Researcher: A lone phenylalanine sits among many charged residues at this site on small ubiquitin-related modifier 5.

The target sequence is: MSDLEAKPSTEHLGDKIKDEDIKLRVIGQDSSEIHFKVKMTTPLKKLKKSYCQRQGVPVNSLRFLFEGQRIADNHTPEELGMEEEDVIEVYQEQIGGHSTV

The starting nanobody is: EVQLLESGGGEVQPGGSLRLSCAASGFTFSTYIMSWYRQAPGKQREWVSVINARGRTRYAESVKGRFTISRDNAKNTLYLQMSSLRAEDTAVYYCAKMGVEDSDEYQYWGQGTLVTVKP

Structure prediction before any mutation:
């Protein structure tokens, strides 16, 4: 009896080395959607900065939510339990709760 | 008000096991991302494990295969089952909850519970 000689070759376990890139969907208030590929271990500060730059706004003018919960600059996707295709919602910072000046 | 109360720390021998608990109150526990962090003396606090509202779990490489995070939403309690403990696991362990949508507080922390693995 032949056993297990032919696993599905495309399921090859070389990919189990944790392909650390995932795609995140960043959705603005205007329903526009920008996709970012990020490593699971990389702080989301860069995503937040890149999004603000694309929108032409200061980096501290927007708040980023995952599952309704605020993302800090030092959070990583793995720390938040994020997966491929997860959604980040973006809102303006509230006037009463912003400003360090 | 949000309260997070860790318990279950103590001294163990290398290879031993402990189960940490975090009793939560003041928020709808079942809808929040919950996590464990730890801080060894003289080190920065480091992430250990997370469980999100959908039940997905992830672990730091240093603990993968040895620690298991879980939650009991009926009891508002977060758990960390630690096995095969090593001297490097000695730290104060903290339960953490993410902040709410319109809060300036990104995460809330418990006071911590000390785990000591004797060399």
């Amino acid at each position: 009896m032949s056993d297990l000689e032919a696993k599905p070759s495309t399921e090859h376990l070389g990919d189990k080395i944790k392909d650390e890139d995932i795609k995140l969907r960043v959705i603005g208030q205007d329903s526009s959607e920008i996709h970012f590929k990020v490593k699971m271990t990389t702080p989301l500060k860069k995503l937040k900065k890149s999004y603000c730059q694309r929108q032409g706004v200061p980096v501290n003018s927007l708040r980023f939510l995952f599952e309704g919960q605020r993302i800090a600059d030092n959070h990583t996707p793995e720390e938040l339990g994020m997966e491929e295709e997860d959604v980040i919602e973006v809102y303006q910072e509230q006037i009463g709760g912003h400003s360090t000046v | 008000e949000v309260q997070l109360l860790e318990s279950g720390g103590g001294e163990v021998q290398p290879g031993g096991s402990l189960r940490l608990s975090c009793a939560a109150s003041g928020f709808t526990f079942s809808t929040y991302i919950m996590s464990w962090y730890r801080q060894a003396p003289g080190k920065q606090r480091e992430w250990v494990s997370v469980i999100n509202a959908r039940g997905r779990t992830r672990y730091a490489e240093s603990v993968k295969g040895r620690f298991t995070i879980s939650r009991d939403n009926a009891k508002n309690t977060l758990y960390l089952q630690m096995s095969s403990l090593r001297a490097e696991d000695t730290a104060v362990y903290y339960c953490a909850k993410m902040g709410v949508e319109d809060s300036d507080e990104y995460q809330y922390w418990g006071q911590g519970t000390l785990v000591t693995v004797k060399p």

How do they meet?

Modeller: Binder Ile33 rests on that phenylalanine, target Phe66. CDR2 faces an acidic patch, while CDR3 lies along the target loop containing Gln69 and Arg70. All structures and outcomes here come from computation, not measurement. Numbering runs sequentially along each chain, without an antibody scheme.

Researcher: What happens to the binder with asparagine in place of Met98, leucine in place of Asp102, glutamate in place of Ser103 and phenylalanine in place of Tyr106?

Modeller: Predicted binding is greatly reduced, so the start remains the incumbent. No reliable pose emerges. The mutations remove Asp102's salt bridge to target Arg63 and alter two side chains touching target Arg70, but their effects cannot be separated.

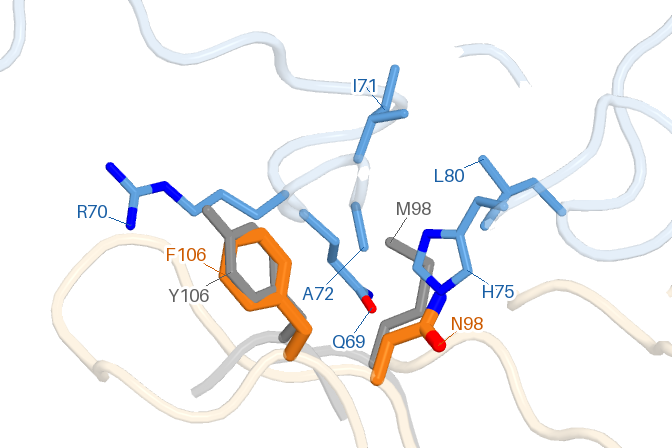
Phenylalanine in place of Tyr106 and asparagine in place of Met98, with old side chains gray, new ones orange and target residues, including Arg70, blue. In every panel, a dashed line is a polar contact in that particular model; the discussion ignores those that don't recur across predictions.

Researcher: And histidine in place of Tyr32, leucine in place of Val50, glycine in place of Arg56 and leucine in place of Tyr106?

Modeller: This trial underperforms badly in silico, and its placement is uncertain. All four original residues touch the target, and glycine cannot reproduce Arg56's salt bridge to target Glu83.

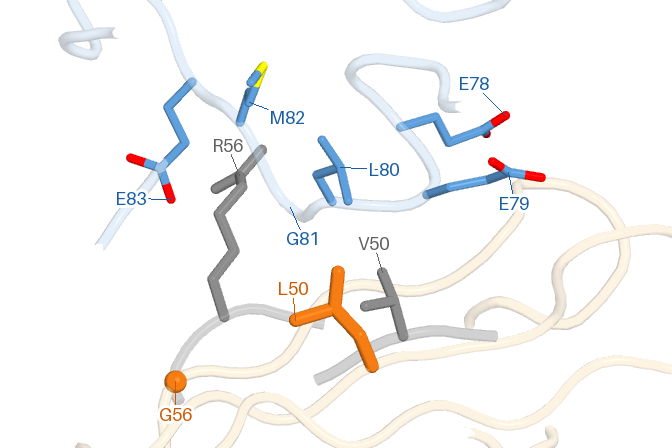
Leucine in place of Val50 and glycine in place of Arg56, near target Leu80 and Glu83.

Researcher: What about glycine in place of Val100?

Modeller: It is predicted to bind much more tightly and becomes the incumbent. Valine only grazes target Arg70, and glycine also touches little. However, binder Gly99 gains a backbone-to-backbone hydrogen bond with Arg70, and binder Tyr37 bonds to target Glu79. Glycine's flexibility probably lets CDR3 settle against the target, although binder Glu101 loses its salt bridge to target Arg63.

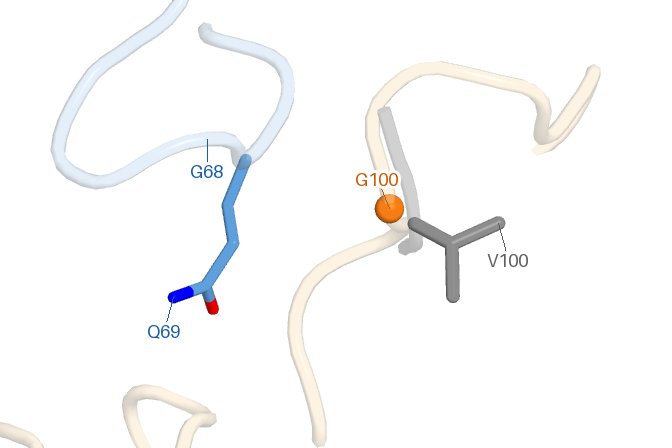
Glycine in place of Val100, near target Gly68 and Gln69.

Researcher: Take tyrosine in place of Thr31, histidine in place of both Val50 and Asn52, and serine in place of Gly99.

Modeller: Together they are predicted to be very harmful, leaving no dependable pose. Histidine might crowd target Glu79 and Leu80, where Val50 fits, or serine might disturb Gly99's backbone pairing.

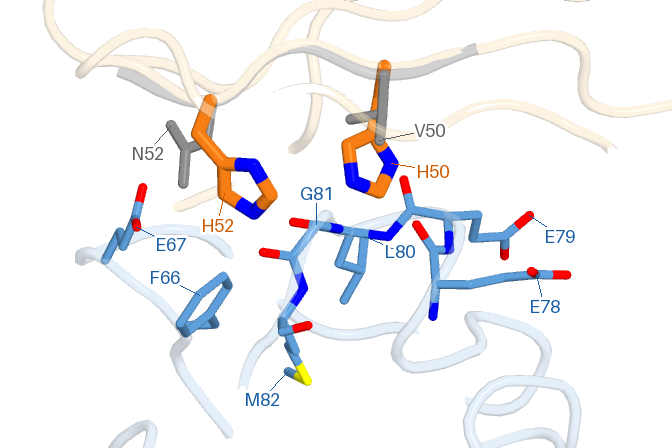
Histidine in place of Val50 and Asn52, overlaid on the incumbent's pose near target Glu67, Glu79 and Leu80.

Researcher: How does tyrosine in place of Arg54 fare?

Modeller: It is expected to reduce affinity sharply. Arginine forms a salt bridge with target Glu67, whereas tyrosine finds no lasting partner. Binder Met98 also slips off target Gln69 and Arg70. A few new contacts elsewhere apparently fail to compensate.

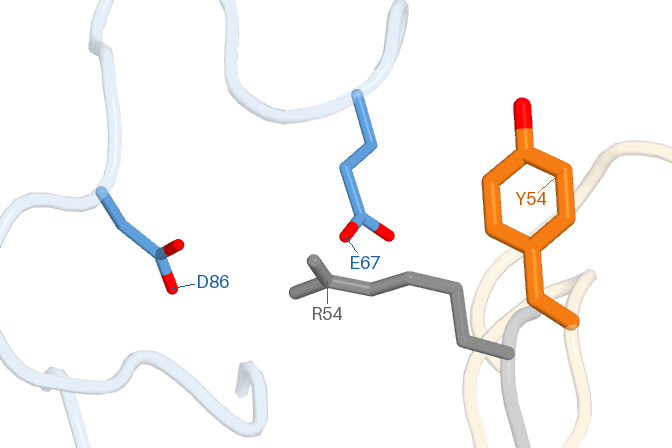
Tyrosine in place of Arg54, with target Glu67 and Asp86.

Researcher: And serine in place of Gln107?

Modeller: That variant is predicted to bind far more weakly. Serine keeps the hydrogen bond to target His75 but loses the packing. Perhaps more importantly, binder Gly99 loses its backbone bond and Met98 again leaves target Gln69 and Arg70, suggesting that glutamine helps position CDR3.

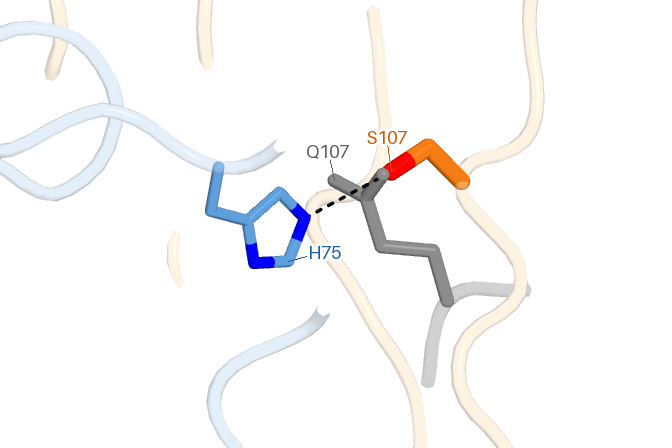
Serine in place of Gln107, beside target His75.

Researcher: What of threonine in place of Val50, tyrosine in place of Asn52, serine in place of Glu101 and glutamine in place of Tyr106?

Modeller: Predicted binding is severely reduced. Without a trustworthy pose the cause is unclear, though polar replacements may weaken Val50's packing on target Leu80 and Tyr106's on target Ile71 and Ala72.

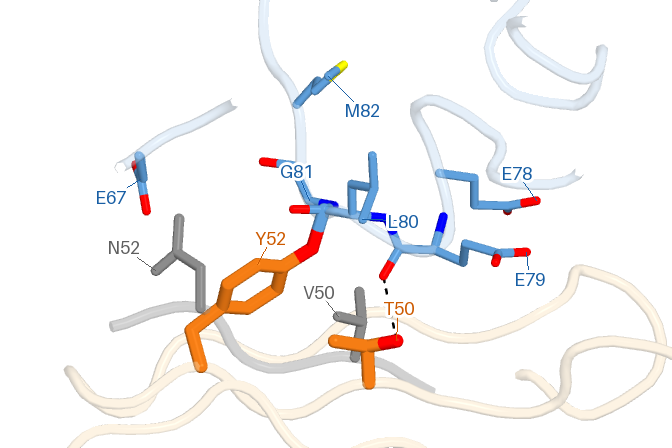
Tyrosine in place of Asn52 and threonine in place of Val50, near target Glu67 and Leu80.

Researcher: And alanine in place of Glu101?

Modeller: It outperforms the incumbent in silico and is carried forward. Both residues lie against target Leu65 and use their backbone to hydrogen-bond with target Arg63 and Gly68, so the contacts don't explain the gain. Alanine may avoid the cost of partly burying a charge.

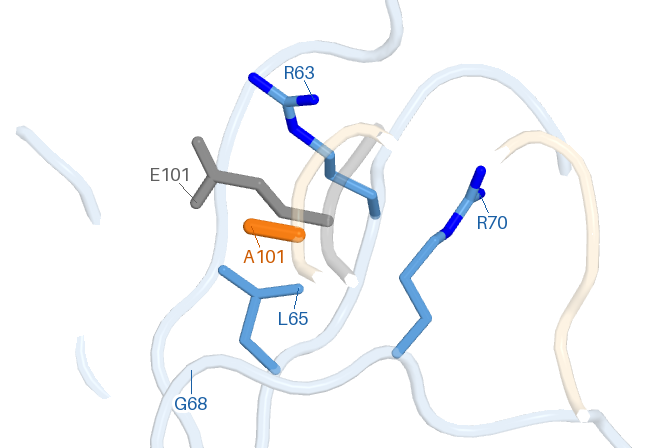
Alanine in place of Glu101, near target Arg63, Leu65 and Gly68.

Researcher: Consider arginine in place of Ala53, histidine in place of Arg58, asparagine in place of Ser103 and tryptophan in place of Tyr106.

Modeller: The combination is expected to reduce affinity greatly. Histidine trades Arg58's contacts with target Met40 and Glu78 for Gly81 and Glu83. Binder positions 103 and 106 both lose hydrogen bonds to target Arg70, which plausibly loosens CDR3, though no mutation is isolated.

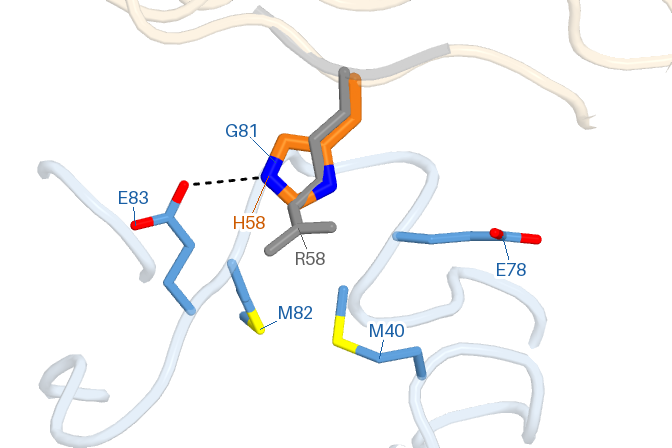
Histidine in place of Arg58, with target Met40, Glu78 and Glu83.

Researcher: What about glycine in place of Tyr32, lysine in place of Arg56, leucine in place of Met98 and aspartate in place of Tyr106?

Modeller: This trial underperforms in silico. Glycine only brushes target Gln69, lysine keeps the salt bridge to target Glu83 but not Asp86, and leucine exchanges target Arg70 for His75. Of tyrosine's partners, aspartate retains only target Ala72. These losses may add up.

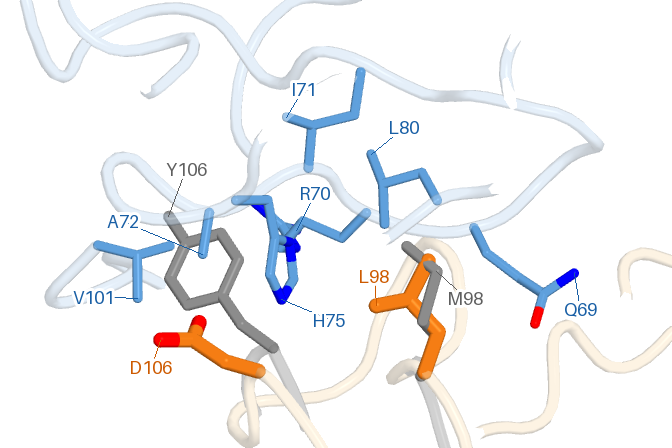
Leucine in place of Met98 and aspartate in place of Tyr106, near target Arg70, Ala72 and His75.

Researcher: And glutamine in place of Thr31?

Modeller: Predicted binding is essentially unchanged, so threonine stays. Both hydrogen-bond to target Gln69 through the backbone, which probably explains the tolerance.

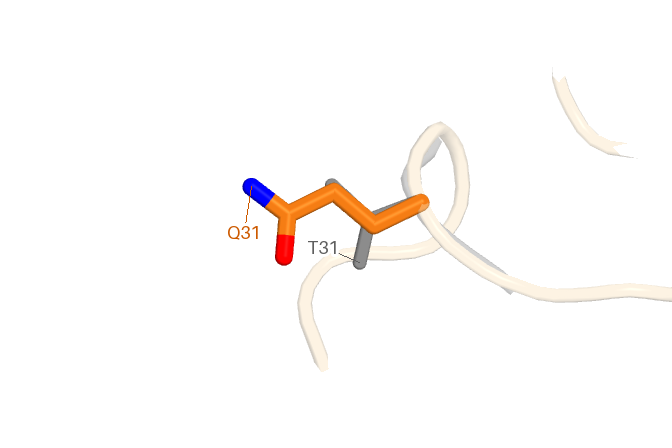
Glutamine in place of Thr31, with no target residue near enough to draw.

Researcher: How about leucine in place of Ile33?

Modeller: It is predicted to be harmless, but is not kept. The similarly hydrophobic leucine preserves the contacts with target Phe66 and Gln69.

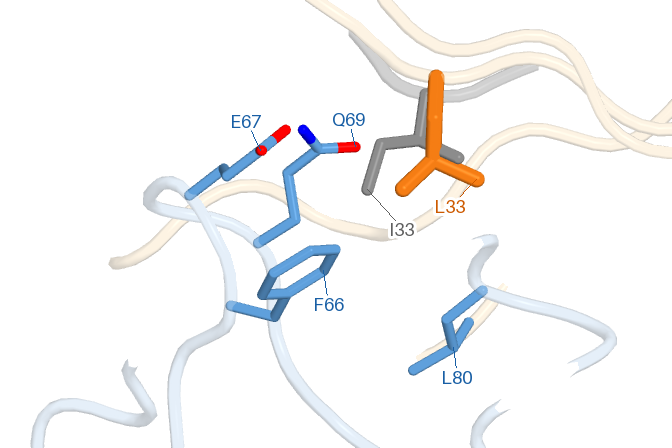
Leucine in place of Ile33, beside target Phe66 and Gln69.

Researcher: What does serine in place of Asp102 do?

Modeller: It performs about equally in silico, and the incumbent stands. Aspartate's initial salt bridge to target Arg63 is by now only a glancing contact, which serine matches.

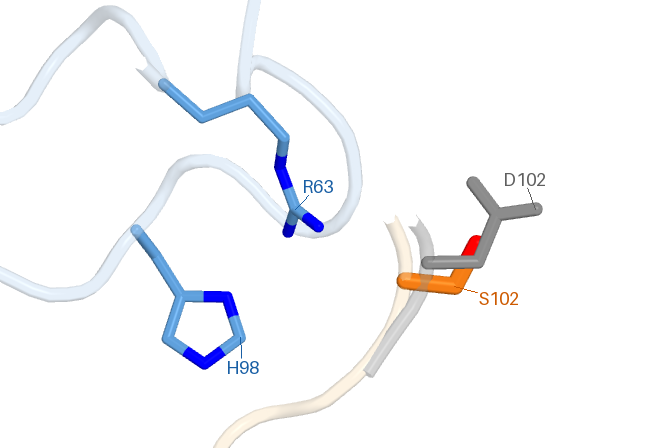
Serine in place of Asp102, with target Arg63 and His98.

Researcher: And phenylalanine in place of Asp104?

Modeller: Expected affinity hardly moves, so aspartate remains. It merely skims target Gly97, and the ring finds nothing steady to rest on.

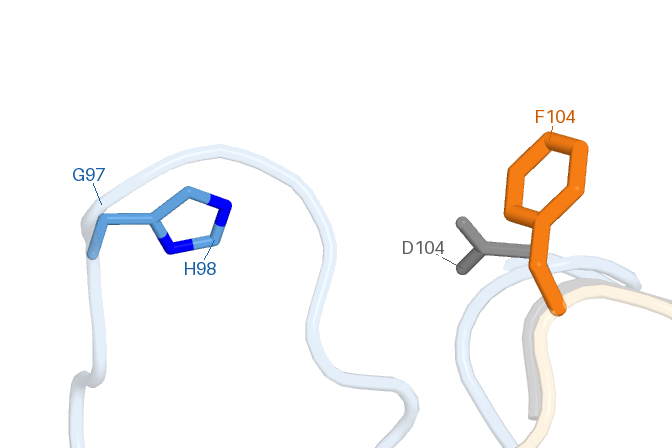
Phenylalanine in place of Asp104, with target Gly97 and His98.

Researcher: What about methionine in place of Ile33?

Modeller: This is predicted to be harmless, and isoleucine stays. Methionine keeps the existing contacts and also reaches target Leu80, but binder Thr31 and Arg56 lose polar contacts, possibly offsetting that gain.

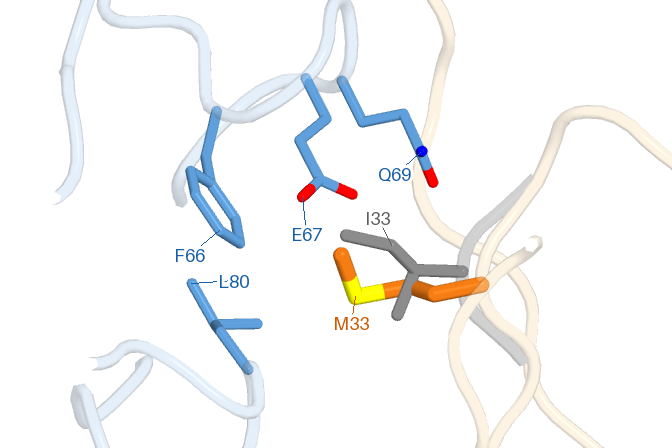
Methionine in place of Ile33, near target Phe66, Gln69 and Leu80.

Researcher: And valine in place of Phe29, phenylalanine in place of Tyr32, serine in place of Arg54 and isoleucine in place of Thr57?

Modeller: The set is predicted to be helpful and is carried forward. Arg54 has no stable contact in the incumbent, whereas serine hydrogen-bonds to target Glu67 through both backbone and side chain. Phenylalanine keeps the packing on target Gln69, and binder positions 29 and 57 still lack steady contacts. Binder Ile33 and Asn52 gain contacts with target Leu80. A small polar residue may seat CDR2 better, but the credit belongs to the group.

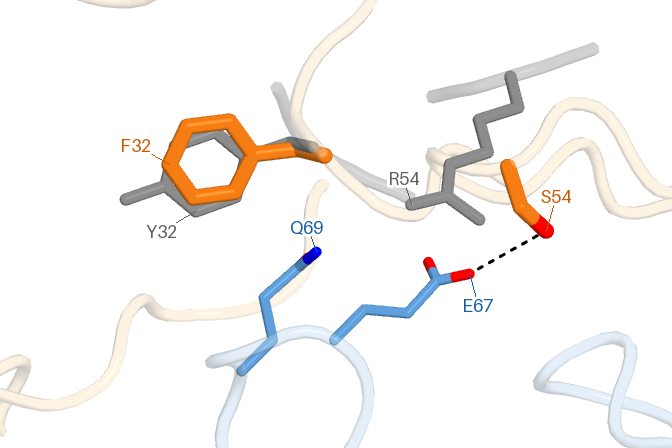
Serine in place of Arg54 and phenylalanine in place of Tyr32, beside target Glu67 and Gln69.

Researcher: Which design ranks highest overall?

Modeller: This one: EVQLLESGGGEVQPGGSLRLSCAASGFTVSTFIMSWYRQAPGKQREWVSVINASGRIRYAESVKGRFTISRDNAKNTLYLQMSSLRAEDTAVYYCAKMGGADSDEYQYWGQGTLVTVKP

It combines Val29, Phe32, Ser54, Ile57, Gly100 and Ala101. Its interface is modelled confidently, and it is predicted to bind far more tightly than the start.

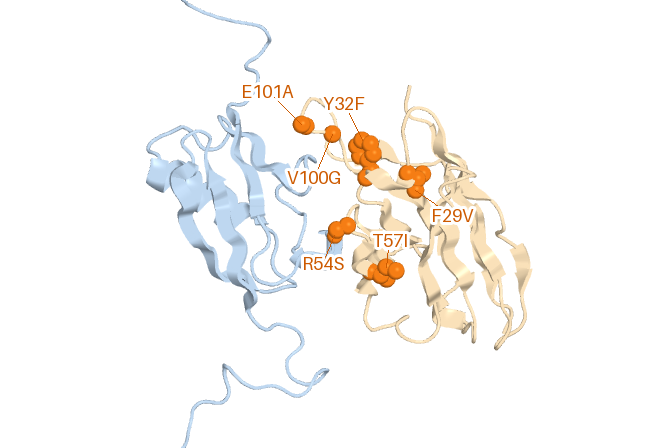
The final complex, with the target pale blue, the binder pale orange and side chains that differ from the start as orange spheres.

Researcher: What does this target want from a binder?

Modeller: The predictions favor small residues at binder positions 99 to 101, where the backbone pairs with target Gly68 and Arg70. Alongside sit binder Met98 against target Gln69 and Leu80, Tyr106 across target Arg70 to Ala72, and Gln107 at target His75.

The favored designs also have an aromatic ring at 32, a hydrophobic side chain at 33 for target Phe66, and Tyr37, Trp47 and Val50 around target Glu79. The acidic patch suits hydrogen-bond donors: binder Ser54 for target Glu67, and Arg56 for target Glu83 and Asp86.

Binder positions 31, 102 and 104 tolerate the single mutations tried. The predictions argue against tyrosine at 54 and serine at 107. Replacing Tyr106 also looks risky, though every such trial changes other residues too.